# Fitting a minibinder to archaeal translation initiation factor 5A

A tyrosine sits on a stretch of beta strands in archaeal translation initiation factor 5A, offering a partner both a flat ring to lean on and a hydroxyl to hydrogen bond with. This protein was the target for a series of variants of a 63-residue minibinder. All structures and binding outcomes here were computed, and none was measured in the lab.

Target sequence: MSHKMAEAGSLKEGKYVILDGEPCRIVSIEKSKTGKHGHAKVRITAIGLFDESKRSVVYPADTSVEVPVIDKRNGQVISLTGNTVTVMDLETYQSFDMPVPEEDELKEKLAAGVQVEYWDIVGRKKITRVKNI

Starting binder: DNIEIQEVRIVIDEKRKRVTMRFRRRDKKTGEIREGSVSVPYKDENLMAIILAFLMFVAQQLQ

The predicted pose of the binder on its target:
């Protein structure tokens, strides 16, 4: 339910994949073949969505990999304390703590009361956009 | 949105340092009434900001 399976060879830059349990954004894909009739391989370079660590793996193109289901949700900022933002989901009215985003554009717009888009990815949450009201 | 807020209560639990907004809302299309609740911990210095955020939520629903 929290992920789907896809072939490694079907992945594209800007899409997502789970590597070593971490949801990642793909920043490059290089495809190659070994010899005239060799098996296709893909080199996937990706950055973890939560740990921001760069990863590079090489898979046969037909390798089954996990792709995260990204649940895009609307919330409202309730409080900011230190490096933590508390967000109330506007459908369920549950509240969650999320890290303050690294992007300066998002950081400077965050205040109690503003609405945000946040992503729920395999049970983990991050603010991805501040909404203008 | 087709939501009408009918009642809002904000309760401060000073002993537990939690503030809760409870509300009753009606779906304008179906007439269904549902209650919601949001409870968050607070510190003395941010309590008013939390209450203001709750009130901003209510104000947005009244438009």
């Amino acid at each position: 339910m929290s992920h789907k399976m896809a072939e490694a060879g079907s992945l594209k830059e800007g899409k997502y994949v789970i590597l070593d349990g971490e949801p990642c954004r793909i920043v490059s894909i290089e495809k190659s073949k070994t010899g005239k009739h060799g098996h296709a391989k893909v080199r996937i370079t990706a950055i973890g969505l939560f740990d921001e660590s760069k990863r590079s793996v090489v898979y046969p193109a037909d390798t089954s990999v996990e792709v995260p289901v990204i649940d895009k949700r609307n919330g409202q900022v309730i409080s900011l304390t230190g490096n933590t933002v508390t967000v109330m989901d506007l459908e369920t009215y549950q509240s969650f703590d999320m890290p303050v985003p690294e992007e300066d554009e998002l950081k400077e717009k965050l205040a109690a009361g503003v609405q945000v888009e946040y992503w729920d990815i395999v049970g983990r949450k991050k603010i991805t956009r501040v909404k203008n009201i | 949105d087709n939501i009408e807020i009918q009642e809002v209560r904000i309760v401060i639990d000073e002993k537990r340092k939690r503030v809760t907004m409870r509300f009753r809302r009606r779906d304008k299309k179906t007439g269904e009434i549902r209650e919601g609740s949001v409870s968050v911990p607070y510190k003395d210095e941010n309590l008013m900001a939390i209450i203001l955020a709750f009130l901003m939520f209510v104000a947005q629903q009244l438009q």

That tyrosine is Tyr93, and the target's hydrophobic Ile78, Met88 and Leu90 share the site with it. In the starting model, the binder's strands presented Met21, Phe23, Arg25, Val38 and Val40 to this surface. Its helix ran from Asn46, hydrogen bonded to target Thr81, past Ala53, Phe54 and Phe57 to Gln60, hydrogen bonded to target Gln115.

Each step mutated the parent sequence, meaning the best design up to that point. Positions up to 63 below belong to the binder, and those from 76 upward to the target.

## 1. Ser37Asp + Val38Trp

In predicted binding, the Ser37Asp + Val38Trp variant was severely impaired. Val38 had rested against target Met88 and Tyr93, while Ser37 only grazed Tyr93. The variant could not be placed reliably on the target. A tryptophan may be too bulky for the valine's space, though the new negative charge beside it could share the blame.

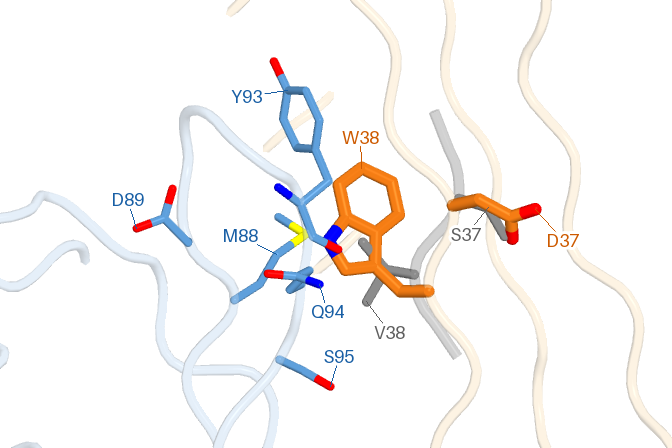
Ser37Asp + Val38Trp laid onto the earlier design's pose, with old side chains in gray, new ones in orange and target residues, including Met88, Tyr93 and Ser95, in blue. Only one of the repeated predictions is pictured each time, with dashes for its possible hydrogen bonds; the discussion ignores those that don't recur across predictions.

## 2. Phe54Trp

Bearing Phe54Trp, the binder was predicted to bind far less strongly. The phenylalanine had reached from the helix to target Ile78, and with tryptophan no dependable complex emerged. Both side chains are aromatic, so the size or shape of the double ring was the likely problem.

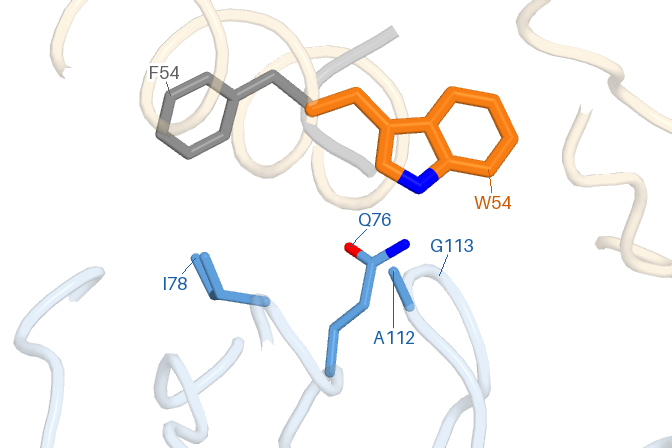
Phe54Trp beside target Gln76, Ile78, Ala112 and Gly113.

## 3. Phe23Leu + Ser37Asp

The bottom line on Phe23Leu + Ser37Asp was poorer predicted binding. Phe23 had leaned on target Tyr93, which Ser37 just brushed, and the variant's position was uncertain. Leucine stays hydrophobic but gives up ring-to-ring contact, a loss that cannot be separated here from the effect of the aspartate.

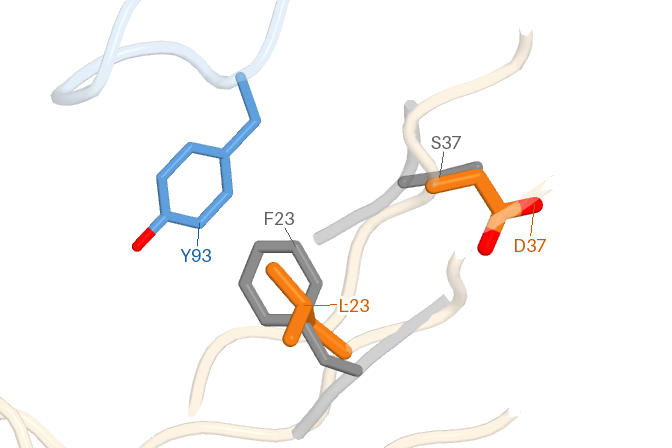
Phe23Leu + Ser37Asp with target Tyr93.

## 4. Gln60Arg

The modelled interface with Gln60Arg was likely better than that of the parent sequence. Gln60 had hydrogen bonded to target Gln115. Arginine lay against that residue instead, and hydrogen bonded to Gln76 and the backbone of Gly113. Its longer reach and donor-rich tip probably suited this polar edge of the site. The mutation was carried forward.

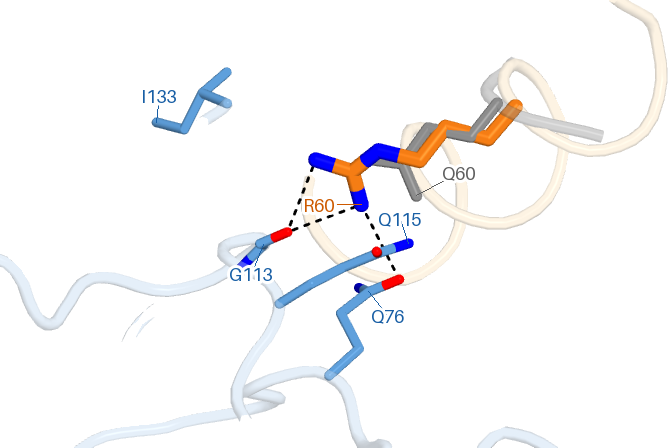
Gln60Arg among target Gln76, Gly113 and Gln115.

## 5. Ala53Val + Phe57Tyr

Given Ala53Val + Phe57Tyr, predicted binding dropped sharply. Ala53 had nestled against target Ile78 and Ala112, close enough for its backbone to hydrogen bond to Gln76. Phe57 had covered Met88, Leu90 and Tyr93. The variant found no convincing placement. A branched valine might push the helix away, or the added hydroxyl might sit poorly among hydrophobic neighbours.

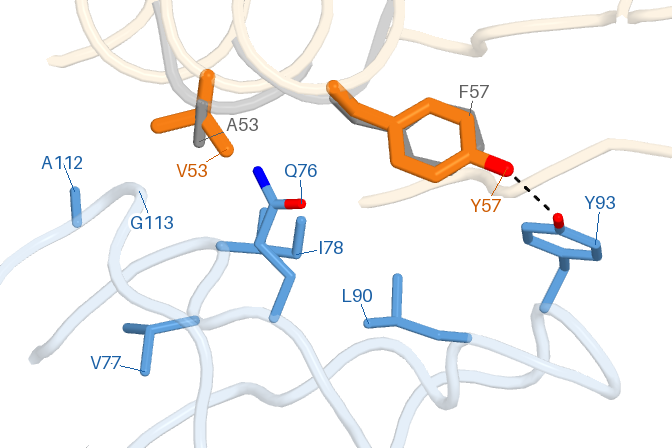
Ala53Val + Phe57Tyr facing target Gln76, Ile78, Leu90, Tyr93 and Ala112.

## 6. Arg25Tyr

Binding-wise, the Arg25Tyr variant was computed to be impaired. Arg25 had lain against target Tyr93, whereas the new tyrosine met Ser79 and hydrogen bonded to the backbone of Leu80. The binder shifted, and its Met21 left target Met88. The new contacts apparently did not make up for the arrangement they replaced.

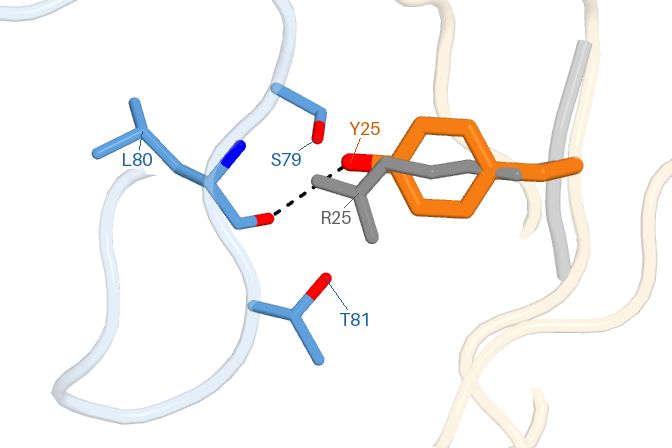
Arg25Tyr near target Ser79, Leu80 and Thr81, with the old binder laid onto the new pose.

## 7. Ala53Ile + Phe54Trp

With Ala53Ile + Phe54Trp, the binder was expected to hold the target much more weakly. Both original residues had touched target Ile78, and enlarging them together left no trustworthy model of the complex. Crowding is plausible, but Phe54Trp had been damaging alone, so this says little about isoleucine itself.

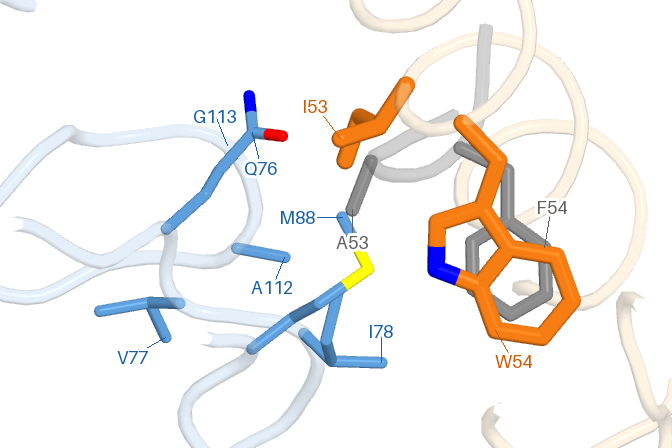
Ala53Ile + Phe54Trp beside target Gln76, Ile78, Met88 and Ala112.

## 8. Asp1Ser + Arg9Val

The verdict on Asp1Ser + Arg9Val was improved predicted binding. Neither the chain's first residue nor position 9, on the first strand, made lasting contact with the target before or after. Elsewhere, binder Arg34 gained a hydrogen bond to the backbone of target Glu91, and Met21 lost touch with Met88.

Valine generally favors strands and might have steadied the fold, but the contacts do not directly explain the gain. Both mutations joined the parent sequence.

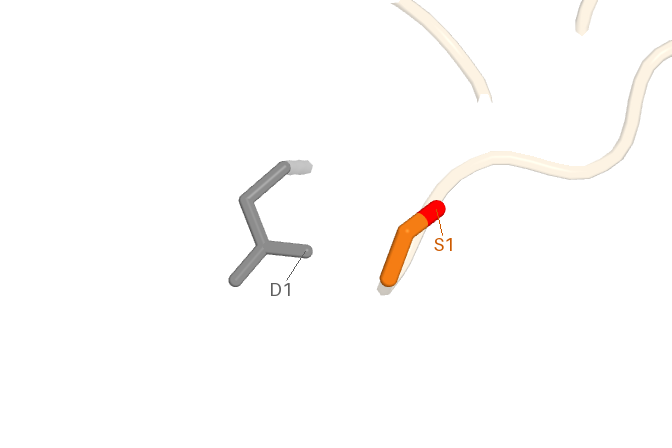
Asp1Ser, with the old binder laid onto the new pose and no target residue near enough to draw.

## 9. Ala53Leu

The computed interface with Ala53Leu was likely far worse than that of the parent sequence. Alanine's close fit against target Ile78 and Ala112, with its backbone bond to Gln76, gave way to an ill-defined complex. This time position 53 changed alone, suggesting that there is little room for more than a methyl group.

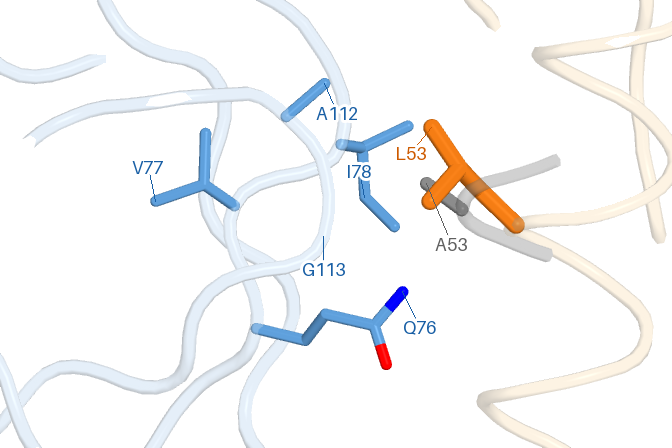
Ala53Leu against target Gln76, Ile78 and Ala112.

## 10. Gly36Pro + Lys43Thr

Given Gly36Pro + Lys43Thr, predicted binding rose. Gly36 had hardly reached target Tyr93, but proline settled against it. The other loop position, 43, only skimmed Thr81 both before and after.

Nearby contacts were rearranged. Binder Arg34 moved its hydrogen bond from the backbone of Glu91 to that of Thr92, Val38 picked up Ser95, Val40 traded Ile78 for Ser79, and Phe23 left Tyr93. Proline may have helped by stiffening the loop and giving the tyrosine a nonpolar surface, though it was never tried alone. Both mutations were kept.

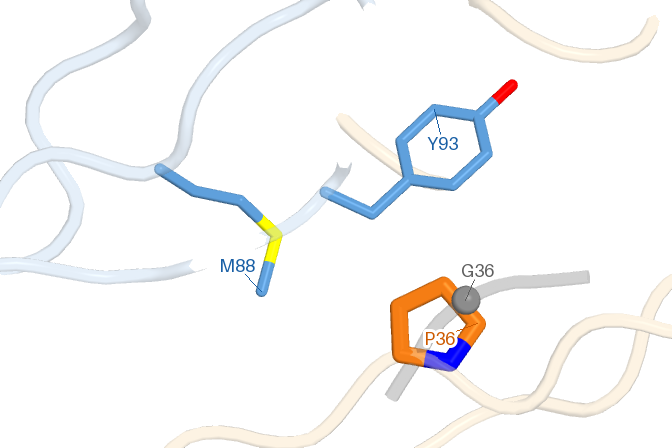
Gly36Pro with target Met88 and Tyr93.

## 11. Ser37Ala + Arg60His

In modelled binding, the Ser37Ala + Arg60His variant was essentially unchanged. Position 37 stayed on the fringe of target Met88 and Ser95. Arg60, which by now simply rested on Gln115, became a histidine resting on Leu90, and binder Val38 lost Met88. The gains and losses may have balanced, and the parent sequence stayed as it was.

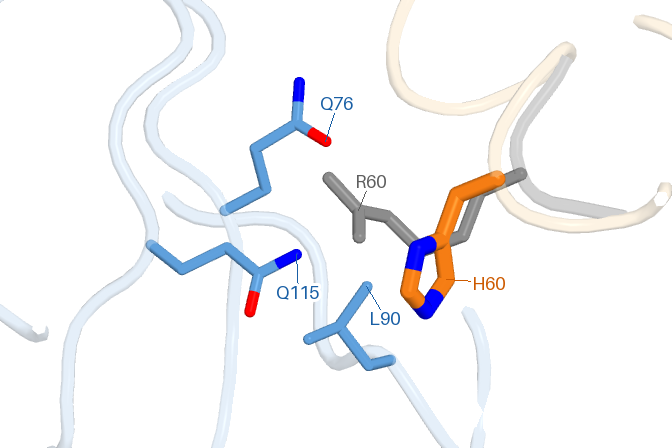
Arg60His near target Gln76, Leu90 and Gln115.

## 12. Val40His

Carrying Val40His, the binder was predicted to bind much less strongly. Histidine kept valine's contact with target Ser79 and Thr86 and even hydrogen bonded to both. However, binder Asn46 lost its bonds to Thr81 and the Leu80 backbone, and Val38 came off Met88. The larger ring seems to have made its local bonds at its neighbours' expense.

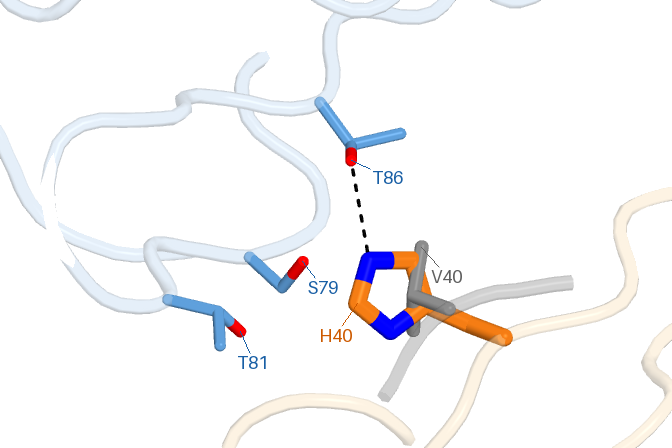
Val40His beside target Ser79, Thr81 and Thr86.

## 13. Arg34Lys + Met48Leu

The upshot of Arg34Lys + Met48Leu was little change in predicted binding. Lysine still lay along target Tyr93 but lacked arginine's hydrogen bond to the Thr92 backbone, hinting that this bond was dispensable. Position 48 had no consistent target contact in either form. Neither mutation was carried forward.

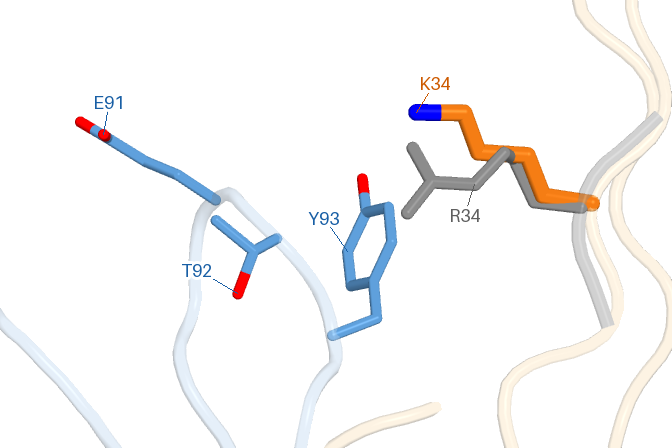
Arg34Lys with target Glu91, Thr92 and Tyr93.

## 14. Pro36Phe + Thr43Gln

The predicted interface with Pro36Phe + Thr43Gln was likely much poorer than that of the parent sequence. Phenylalanine still met target Tyr93, and glutamine made fuller contact with Thr81 than threonine had, while binder Val38 lost Met88. These changes hardly account for so large a fall. Losing proline's restraint on the loop may have contributed.

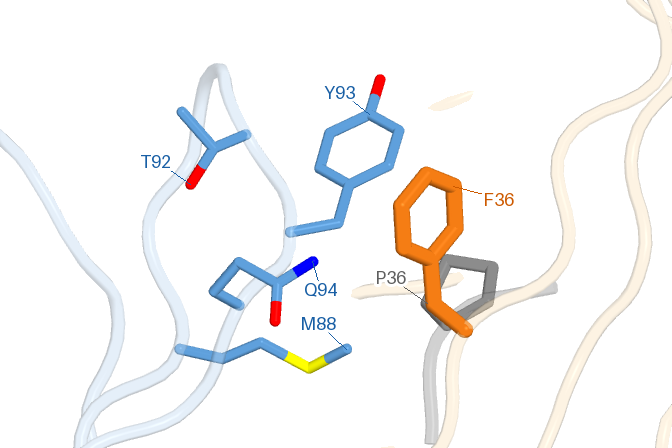
Pro36Phe near target Met88, Thr92, Tyr93 and Gln94.

## 15. Arg34Leu + Phe57Trp

With Arg34Leu + Phe57Trp, computed binding fell steeply. Leucine stayed on target Tyr93 without bonding to Thr92. Phe57 had been surrounded by Gln76, Met88, Asp89, Leu90 and Tyr93. Tryptophan gained a hydrogen bond to the Asp89 backbone but gave up packing against Asp89 and Leu90, along with the backbone bond to Gln76.

Binder Asn46 and Gln61 also lost hydrogen bonds to Leu80 and Tyr93, respectively. The bigger ring may have unsettled the helix, although neither mutation was isolated.

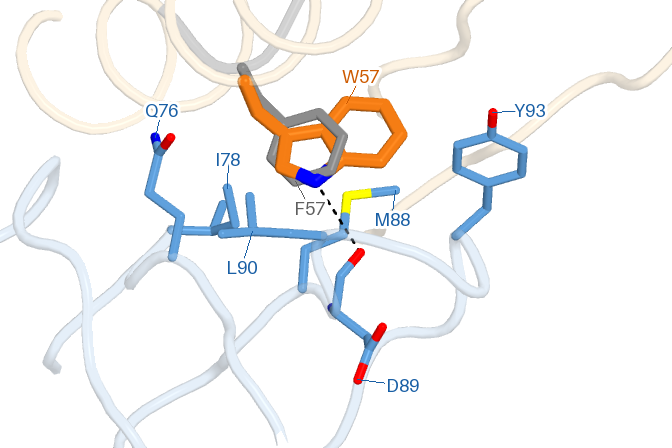
Phe57Trp among target Gln76, Met88, Asp89, Leu90 and Tyr93.

## 16. Val38Asn + Phe54Tyr

As for binding, the Val38Asn + Phe54Tyr variant was predicted to be badly impaired. Asparagine retained valine's contacts with target Met88 and Ser95, reached Ile78, and hydrogen bonded to Ser95 and the Tyr93 backbone. Tyr54 lost even the light contacts that phenylalanine had made.

The binder moved, bringing Ile5 onto Tyr93 and Met21 and Phe23 onto Met88, while Arg25 left Tyr93 and Arg34 lost its bond to Thr92. Added polarity at either hydrophobic position could have favored this displaced fit.

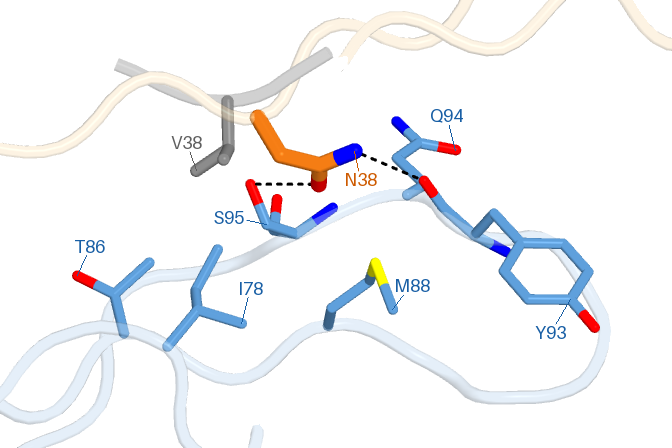
Val38Asn facing target Ile78, Met88, Tyr93 and Ser95.

## 17. Arg34Glu + Phe54Trp

Bearing Arg34Glu + Phe54Trp, the binder was modelled as binding far more weakly. Glutamate kept neither of arginine's contacts with target Thr92 and Tyr93. Tryptophan pressed on Met88, where Phe54 had only brushed Gln76, Ile78 and Met88.

Binder Phe23 and Val38 gained Tyr93 and Ile50 gained Ile78, but Val38 left Ser95 and Val40 left Ser79 and Thr86. Given step 2, tryptophan alone might explain the result, so the cost of reversing the charge is unknown.

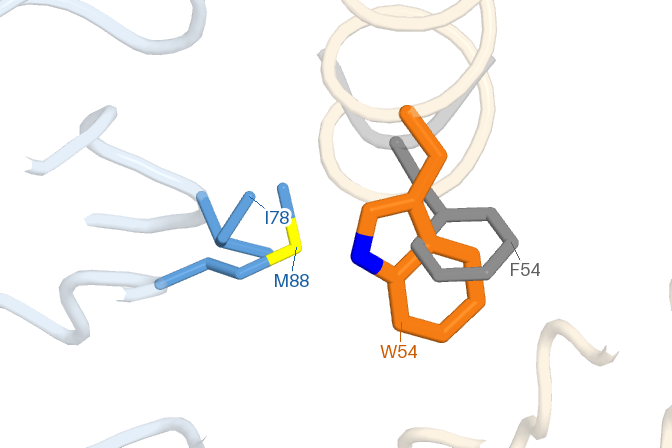
Phe54Trp with target Ile78 and Met88.

## 18. Ala53Leu

Tried on the newer background, Ala53Leu gave a predicted interface likely far worse than that of the parent sequence. Leucine lay against target Gln76 and Met88, away from alanine's place by Ile78 and Ala112. The whole binder shifted, with Ile5 and Phe23 arriving at Tyr93 as Arg25 left it and Arg34 let go of Thr92. This again suggests a side chain too large for the original fit.

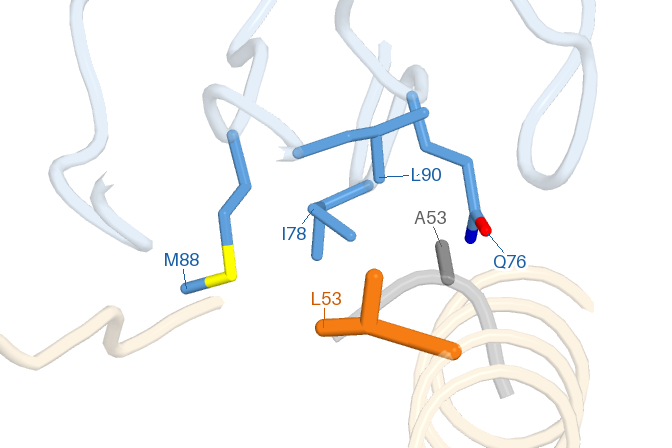
Ala53Leu near target Gln76, Ile78, Met88 and Leu90, with the old binder laid onto the new pose.

## 19. Phe54Met

Given Phe54Met, expected binding dropped heavily. Methionine made firmer contact with target Ile78 than phenylalanine had. Binder Val38 also reached Ile78, and Phe23 gained contact with Tyr93 as Arg34 lost it. The contacts offer no clear cause. Since a flexible chain and a larger ring both fared badly, phenylalanine's particular shape may matter, perhaps in supporting the binder's own fold.

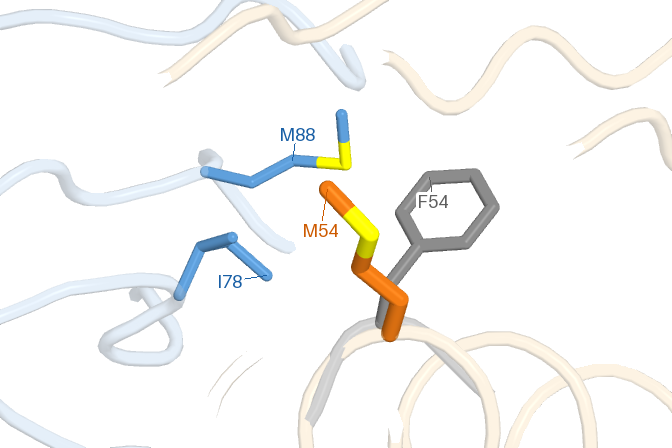
Phe54Met beside target Ile78 and Met88.

## The best design

The design from step 10 ranked highest, with predicted binding far better than the start's. It carried Asp1Ser + Arg9Val + Gly36Pro + Lys43Thr + Gln60Arg, and its interface was modelled with confidence.

Final binder: SNIEIQEVVIVIDEKRKRVTMRFRRRDKKTGEIREPSVSVPYTDENLMAIILAFLMFVARQLQ

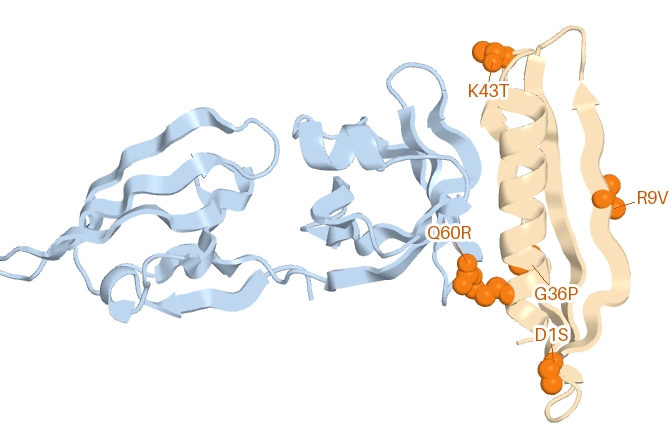
The whole final complex, with the target in pale blue, the binder in pale orange and side chains that differ from the start as orange spheres.

## What this target wants from a binder

The predictions favor a closely fitted hydrophobic centre. On the binder's helix, that means a tiny Ala53 against target Ile78 and Ala112, Phe57 across Met88, Leu90 and Tyr93, and phenylalanine at 54 despite its slight contact. On the strand, they favor compact valines, with Val38 on Met88 and Ser95 and Val40 on Ser79 and Thr86. Ile50 and Met56, never varied, added packing on Ser79 and Gly113.

Target Tyr93 was well enclosed in the best model, by binder Arg25, Arg34, Pro36 and Gln61. Arginine beat tyrosine at 25, and lysine appeared acceptable at 34. At the polar edges, Asn46 hydrogen bonded to Leu80 and Thr81, while position 60 favored arginine over glutamine, with histidine comparable to arginine in a paired change.

The predictions argue most clearly against leucine at 53, tryptophan or methionine at 54, and histidine at 40. Bulkier or more polar residues at 38 and 57, and aspartate at 37, also look risky, though they were seen only in pairs. Several of the poorest variants made new hydrogen bonds while losing contacts elsewhere, so the predictions favor side chains that fit the available space and leave the rest of the binder well seated.